# Reading the interface between a minibinder and PCu(A)C

The starting design is a 93-residue helical minibinder, modelled against the copper chaperone PCu(A)C from Helicobacter.

Target: MKLKVSLISLVCGIGMLFAAESKNIEITQPYTYTTRADSNMVGVFMHIKNLSSKPIRLLSGESERSKTFEIHKVEGEGKDKKMIAIKELEIKPKESLELKPGGLHLMLIDLKSPLKKGEKVDVTLHFDNKEKITLEVPVQERKQDSSRGAHKR

Starting design: MTKKQRKDLEEAIEIMSFLKDEAEDIKEALKGNLSKDELRVYYAKLIKYKEEAKKVLGSKFSDINDDNAWQNGIDVLSLIMKLKREIEKRLKQ

Binder helix 3 lies across the target's strands, with W70 against target F45 and H105, I74 against target M41, M83 and M107, and D75 between target R36 and R142. Helix 2 runs beside target K81, K82 and M83.

All structures and binding effects here are computed, not measured. Each step mutates the parent sequence, the best design so far, and only improvements are carried forward.

## Helices 2 and 3

The first step is N68D+L77R, in helix 3. N68 touches target R142 and K143, and L77 rests against target M41. Note on this pair: predicted binding goes down. D68 keeps a backbone hydrogen bond to target K143, while R77 shifts to target M83. Losing leucine's nonpolar contact may be the cost.

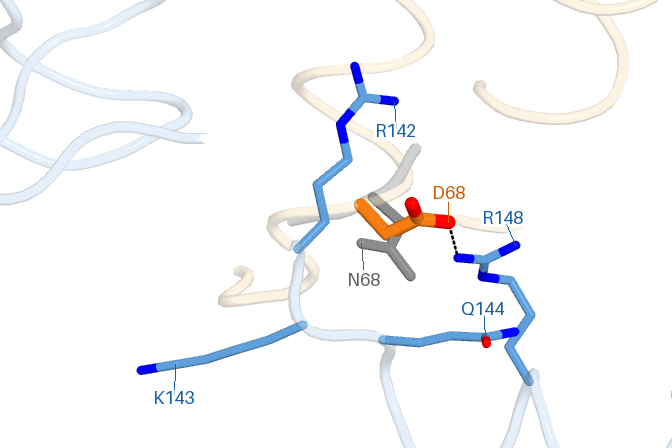
N68D near target R142, K143 and Q144, with old side chains gray, new ones orange and target residues blue. Here and below, any dashes link polar atoms that lie close in one sampled model; only those that persist from model to model count as bonds in the text.

G58D+D75E alters a helix 2 glycine grazing target K81 to M83, and the aspartate salt-bridged to target R36 and R142. The variant should bind far less tightly than the parent sequence, by prediction. E75 keeps only the R142 bridge. D58 hydrogen-bonds to target M83's backbone while binder K54 loses its own bond there, suggesting crowding.

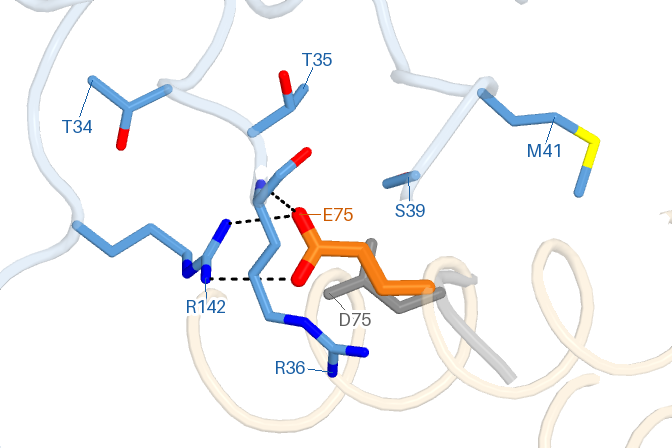
D75E with target R36, S39 and R142.

In E51K+L57A, both in helix 2, the glutamate pairs with target K82 and the leucine touches target M83. The model predicts a large loss of affinity. K51 finds no steady partner and A57 hardly reaches the methionine. Charge reversal and lost nonpolar surface could both contribute.

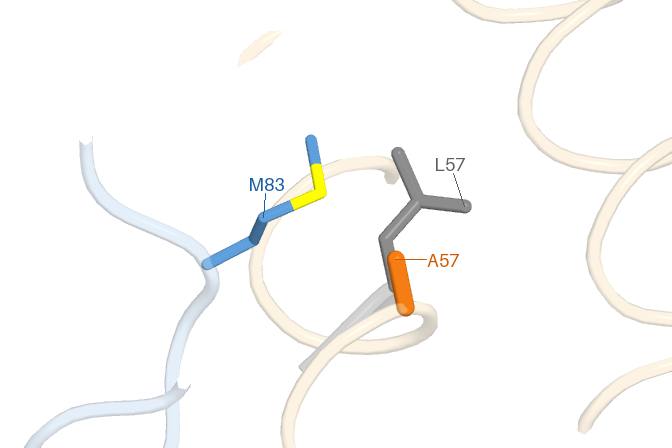
L57A beside target M83.

L57K+N65H changes the same leucine and a loop asparagine with no steady target contact. Here, expected binding drops sharply. K57 still meets target M83 and H65 stays clear, so contacts alone explain little; a charge may sit poorly against methionine.

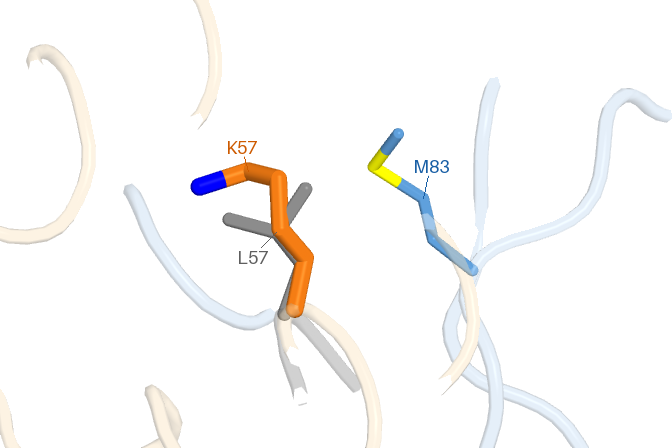
L57K beside target M83.

## Around the target's R36 to N40 loop

K20Y+K82Q replaces two binder lysines: K20, in helix 1 near target R36, and K82, in helix 3, which touches target N40 and hydrogen-bonds to target D38's backbone. This variant is expected to bind more tightly and becomes the parent sequence. Q82 keeps both contacts, and Y20 makes no steady one. Less positive charge near target R36 plausibly helps, though neither mutation is tested alone.

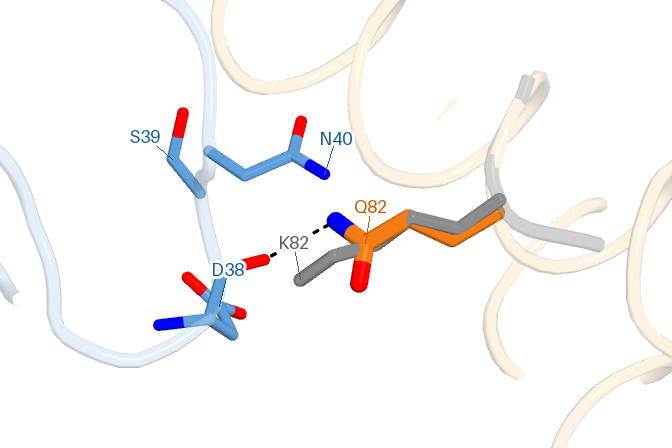
K82Q with target D38, S39 and N40.

D75S+V76S changes the aspartate bonded to target S39 and R142, and its neighbor, which has no steady target contact. Predicted affinity falls steeply. S75 only brushes target R36 and S39, and S76 stays clear. The missing salt bridge is the likely cause.

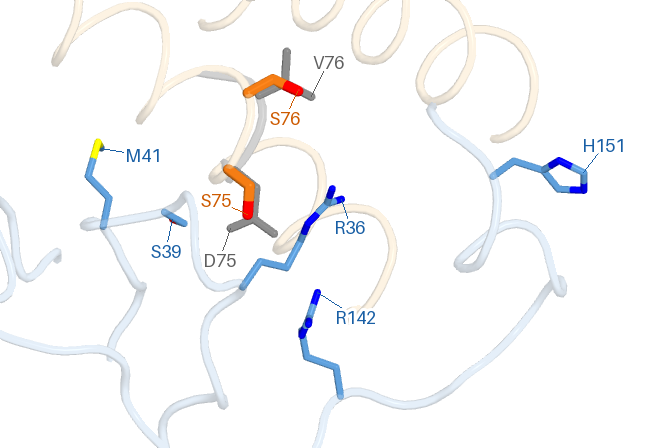
D75S+V76S near target R36, S39 and R142.

## Beside the target's strands and loops

In S59N+Q71L, the helix 2 serine touches target K81, and the helix 3 glutamine hydrogen-bonds to the backbone of target M41 and G43. Computed binding stays about level. L71 gives up those bonds but still lies against target Y33 and R142, while N59 bonds to target K79's backbone. Gains and losses may cancel.

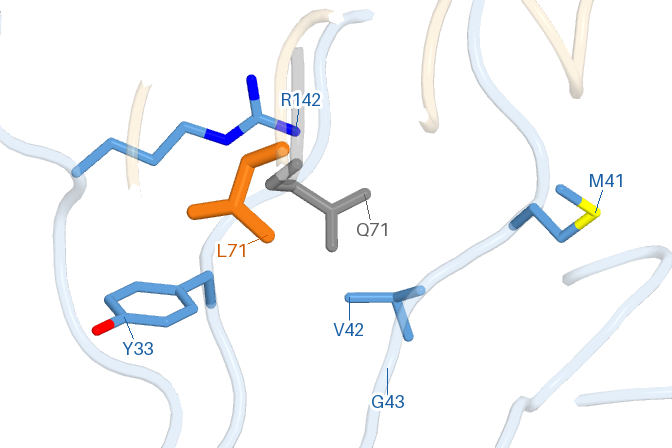
Q71L among target Y33, M41, G43 and R142.

D21G+K55T changes a helix 1 aspartate without steady target contact and a helix 2 lysine leaning on target K82. In the model, this should bind about as well as the parent sequence. G21 stays clear and T55 merely skims the target, so the lysine's contact seems dispensable.

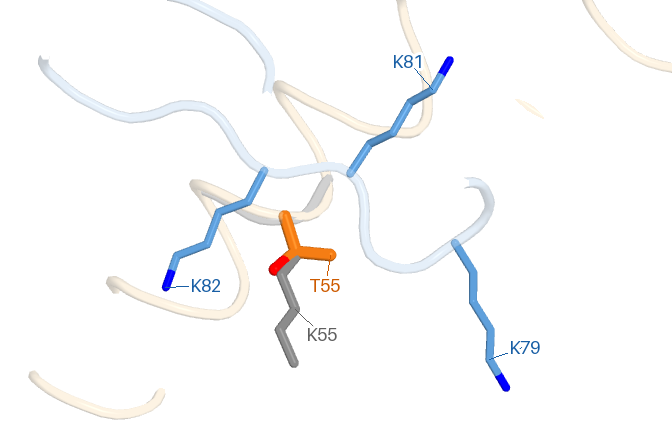
K55T near target K79, K81 and K82.

M16Y+S78W pairs a helix 1 position lacking steady target contact with the helix 3 serine hydrogen-bonded to target N40. The variant is predicted to keep roughly the same affinity. Y16 remains clear, while W78 spreads over target S39, N40, M41 and D110. Added surface perhaps compensates for the lost hydrogen bonds.

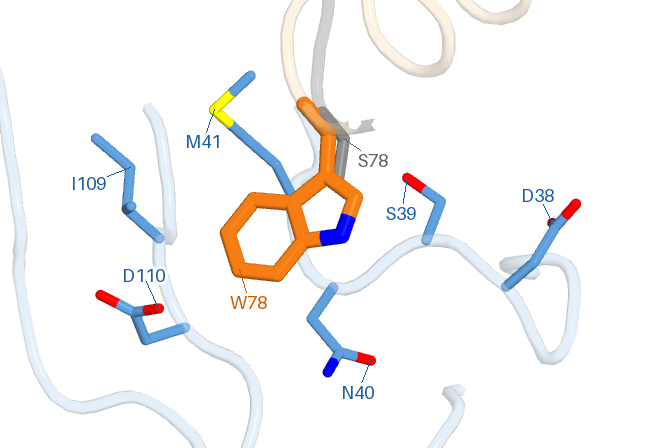
S78W with target S39, N40, M41 and D110.

In K54W+N72H, K54 touches target K82 and bonds backbone to backbone with target M83, while N72 hydrogen-bonds to target R142. Note on these mutations: modelled binding goes down. W54 keeps the backbone bond and reaches target H72, I84 and A85. However, binder H72 scarcely meets target R142, and binder E51 loses its salt bridge. Either bulk or the lost hydrogen bond could be responsible.

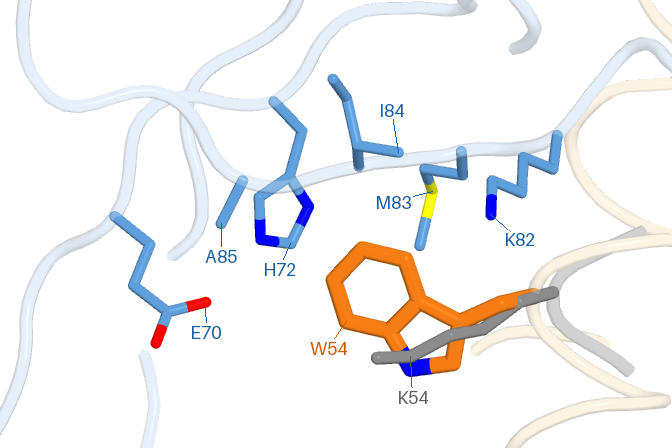
K54W among target H72, M83, I84 and A85.

A69I+D75E changes a helix 3 alanine with no steady target contact and the aspartate held by target S39 and R142. This should, on prediction, bind less tightly than the parent sequence. I69 stays clear. E75 bridges target R36 and R142 but loses the S39 hydrogen bond, as it did earlier. Reach may therefore matter as well as charge.

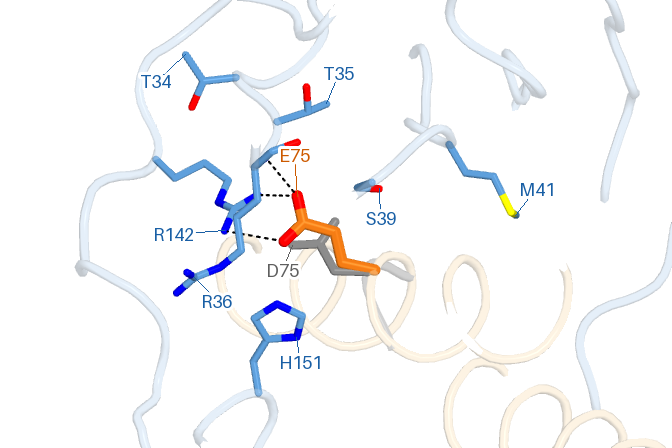
D75E with target R36, S39 and R142.

## Helix 2, the following loop and target K81 to M83

L57F+G58E enlarges the leucine against target M83 and the glycine skimming target K81 to M83. The variant is expected to lose affinity. F57 keeps the methionine contact and E58 meets target K82, but binder K54's backbone bond and E51's salt bridge vanish. G58D+D75E showed the same losses, suggesting little room at position 58.

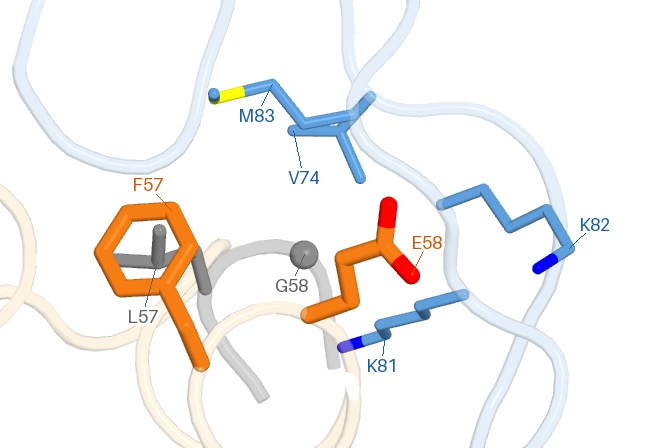
L57F+G58E near target V74, K81, K82 and M83.

K54L+S62E changes the lysine beside target K82 and a loop serine hydrogen-bonded to target K81. Predicted binding goes up, and this becomes the parent sequence. L54 keeps the backbone bond and nestles against target M83. E62 forms a salt bridge with target K81, and binder D63 gains one with target K100. Both mutations seem suited to a methionine flanked by lysines, so the credit cannot be divided.

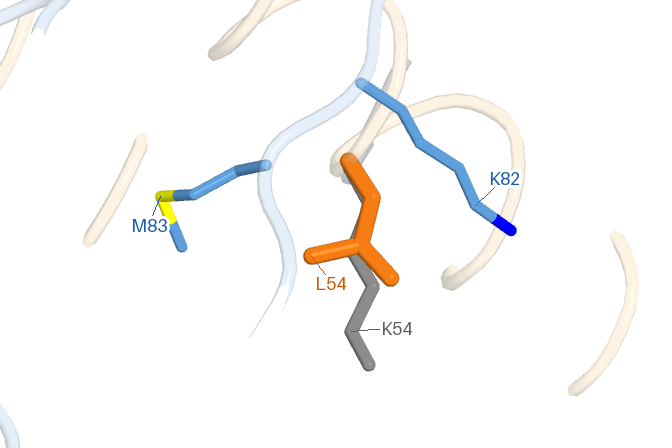
K54L beside target K82 and M83.

## Helix 3 and its surroundings

D75F+L77A replaces the aspartate paired with target R142 and the leucine against target M41. Binding should be far weaker, according to the model, which cannot place the binder reliably. No new contacts can be read, but removing a salt bridge and a nonpolar contact together probably explains it.

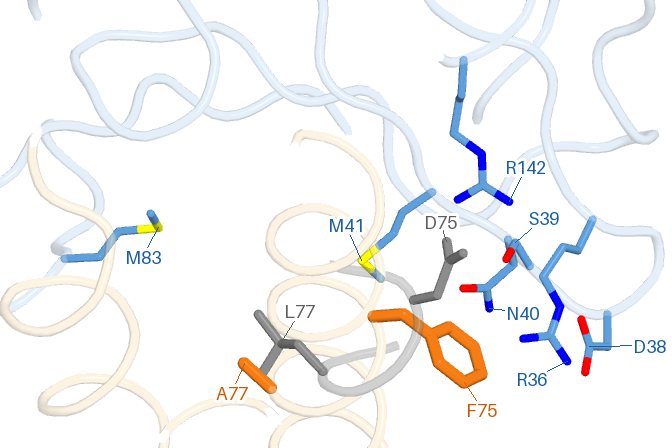
D75F+L77A with target R36, S39, M41 and R142.

In S17T+E51Q, the helix 1 serine has no steady target contact and the glutamate pairs with target K82. Predicted affinity holds about steady. T17 touches target H151, and Q51 loses the salt bridge. That bridge looks expendable, which points to L57A or the added positive charge in the earlier E51K+L57A loss.

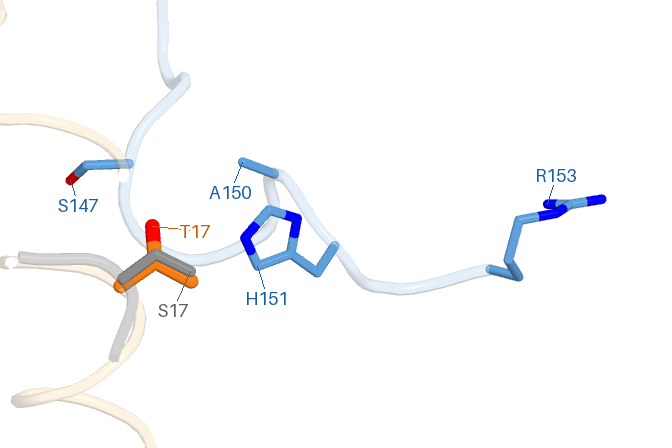
S17T near target A150 and H151.

D67M+W70T changes the aspartate hydrogen-bonded to target Y33 and the tryptophan lying against target G43, F45, P101, H105 and M107. Computed binding drops heavily. M67 touches Y33 without the bond, and T70 reaches only P101. The missing ring is the likelier cause, since S59N+Q71L lost the Y33 bond without a net penalty.

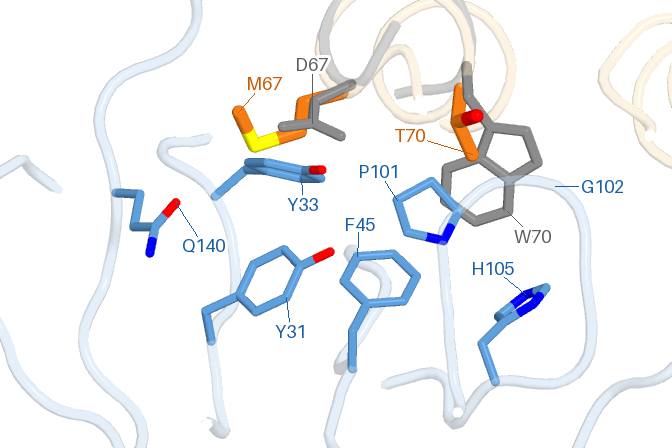
D67M+W70T among target Y33, F45, P101 and H105.

I13V+S17T changes two helix 1 residues, neither in steady contact with the target. The variant is expected to match the parent sequence. Both new side chains just graze target A150, consistent with conservative changes at the periphery.

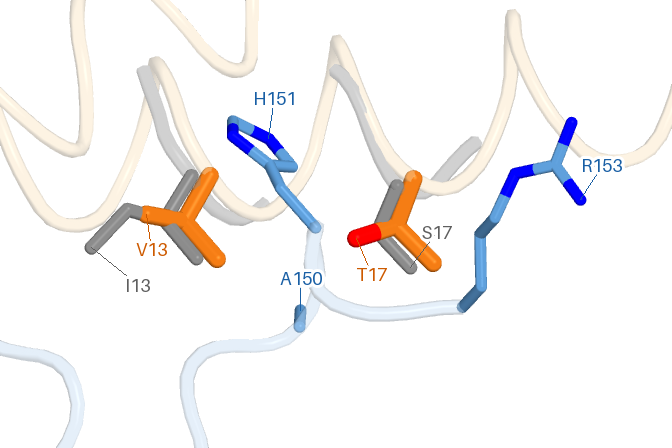
I13V+S17T near target A150, H151 and R153.

D63V+M81P replaces the loop aspartate paired with target K100 and the helix 3 methionine against target M41. The prediction is a large loss of affinity. Neither new residue holds a contact, the binder shifts, and L54 leaves target M83. Proline may distort the helix, although the lost salt bridge could also matter.

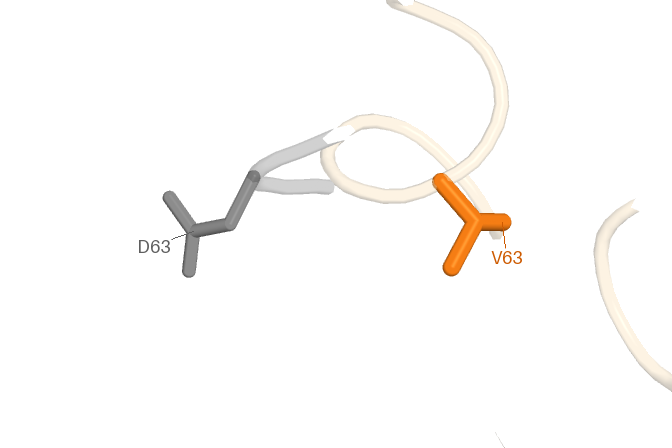
D63V, with the old binder laid onto the new pose and no target residue close enough to draw.

## What the target asks of a binder

The best design is K20Y+K54L+S62E+K82Q. It is predicted to bind more tightly than the start, through a confidently modelled interface.

Final design: MTKKQRKDLEEAIEIMSFLYDEAEDIKEALKGNLSKDELRVYYAKLIKYKEEALKVLGSKFEDINDDNAWQNGIDVLSLIMQLKREIEKRLKQ

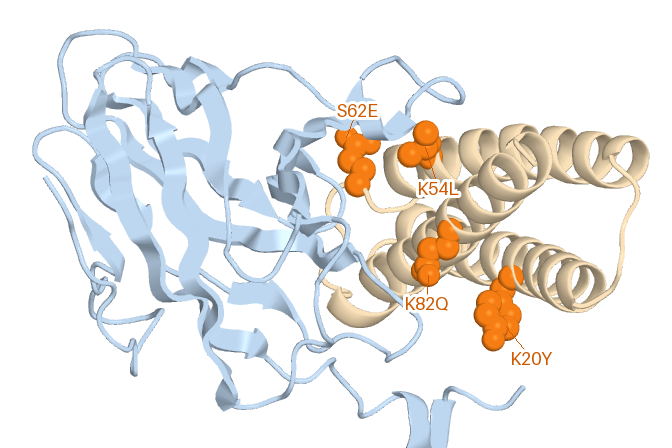
The whole final complex, target pale blue and binder pale orange, with side chains that differ from the start as orange spheres.

Because the mutations come in pairs, individual preferences remain inferences. The predictions favor a nonpolar center on helix 3: a large aromatic at binder position 70 against target F45 and H105, with I74, L77 and M81 covering target M41. Beside it, they favor aspartate at 75, serving target S39 and R142. Every variant replacing it fares worse, even with glutamate.

Along helix 2, they favor leucines at binder positions 54 and 57 against target M83, and glycine at 58. In the following loop, acidic residues at 62 and 63 complement target K81 and K100. Neutral residues are favored over lysine at binder positions 20 and 82, while 13, 16, 17, 21, 55, 59, 71 and 78 tolerate the changes tried.

The predictions argue against crowding position 58, shrinking the nonpolar contacts, putting positive charge against the target's methionines, and placing proline in helix 3.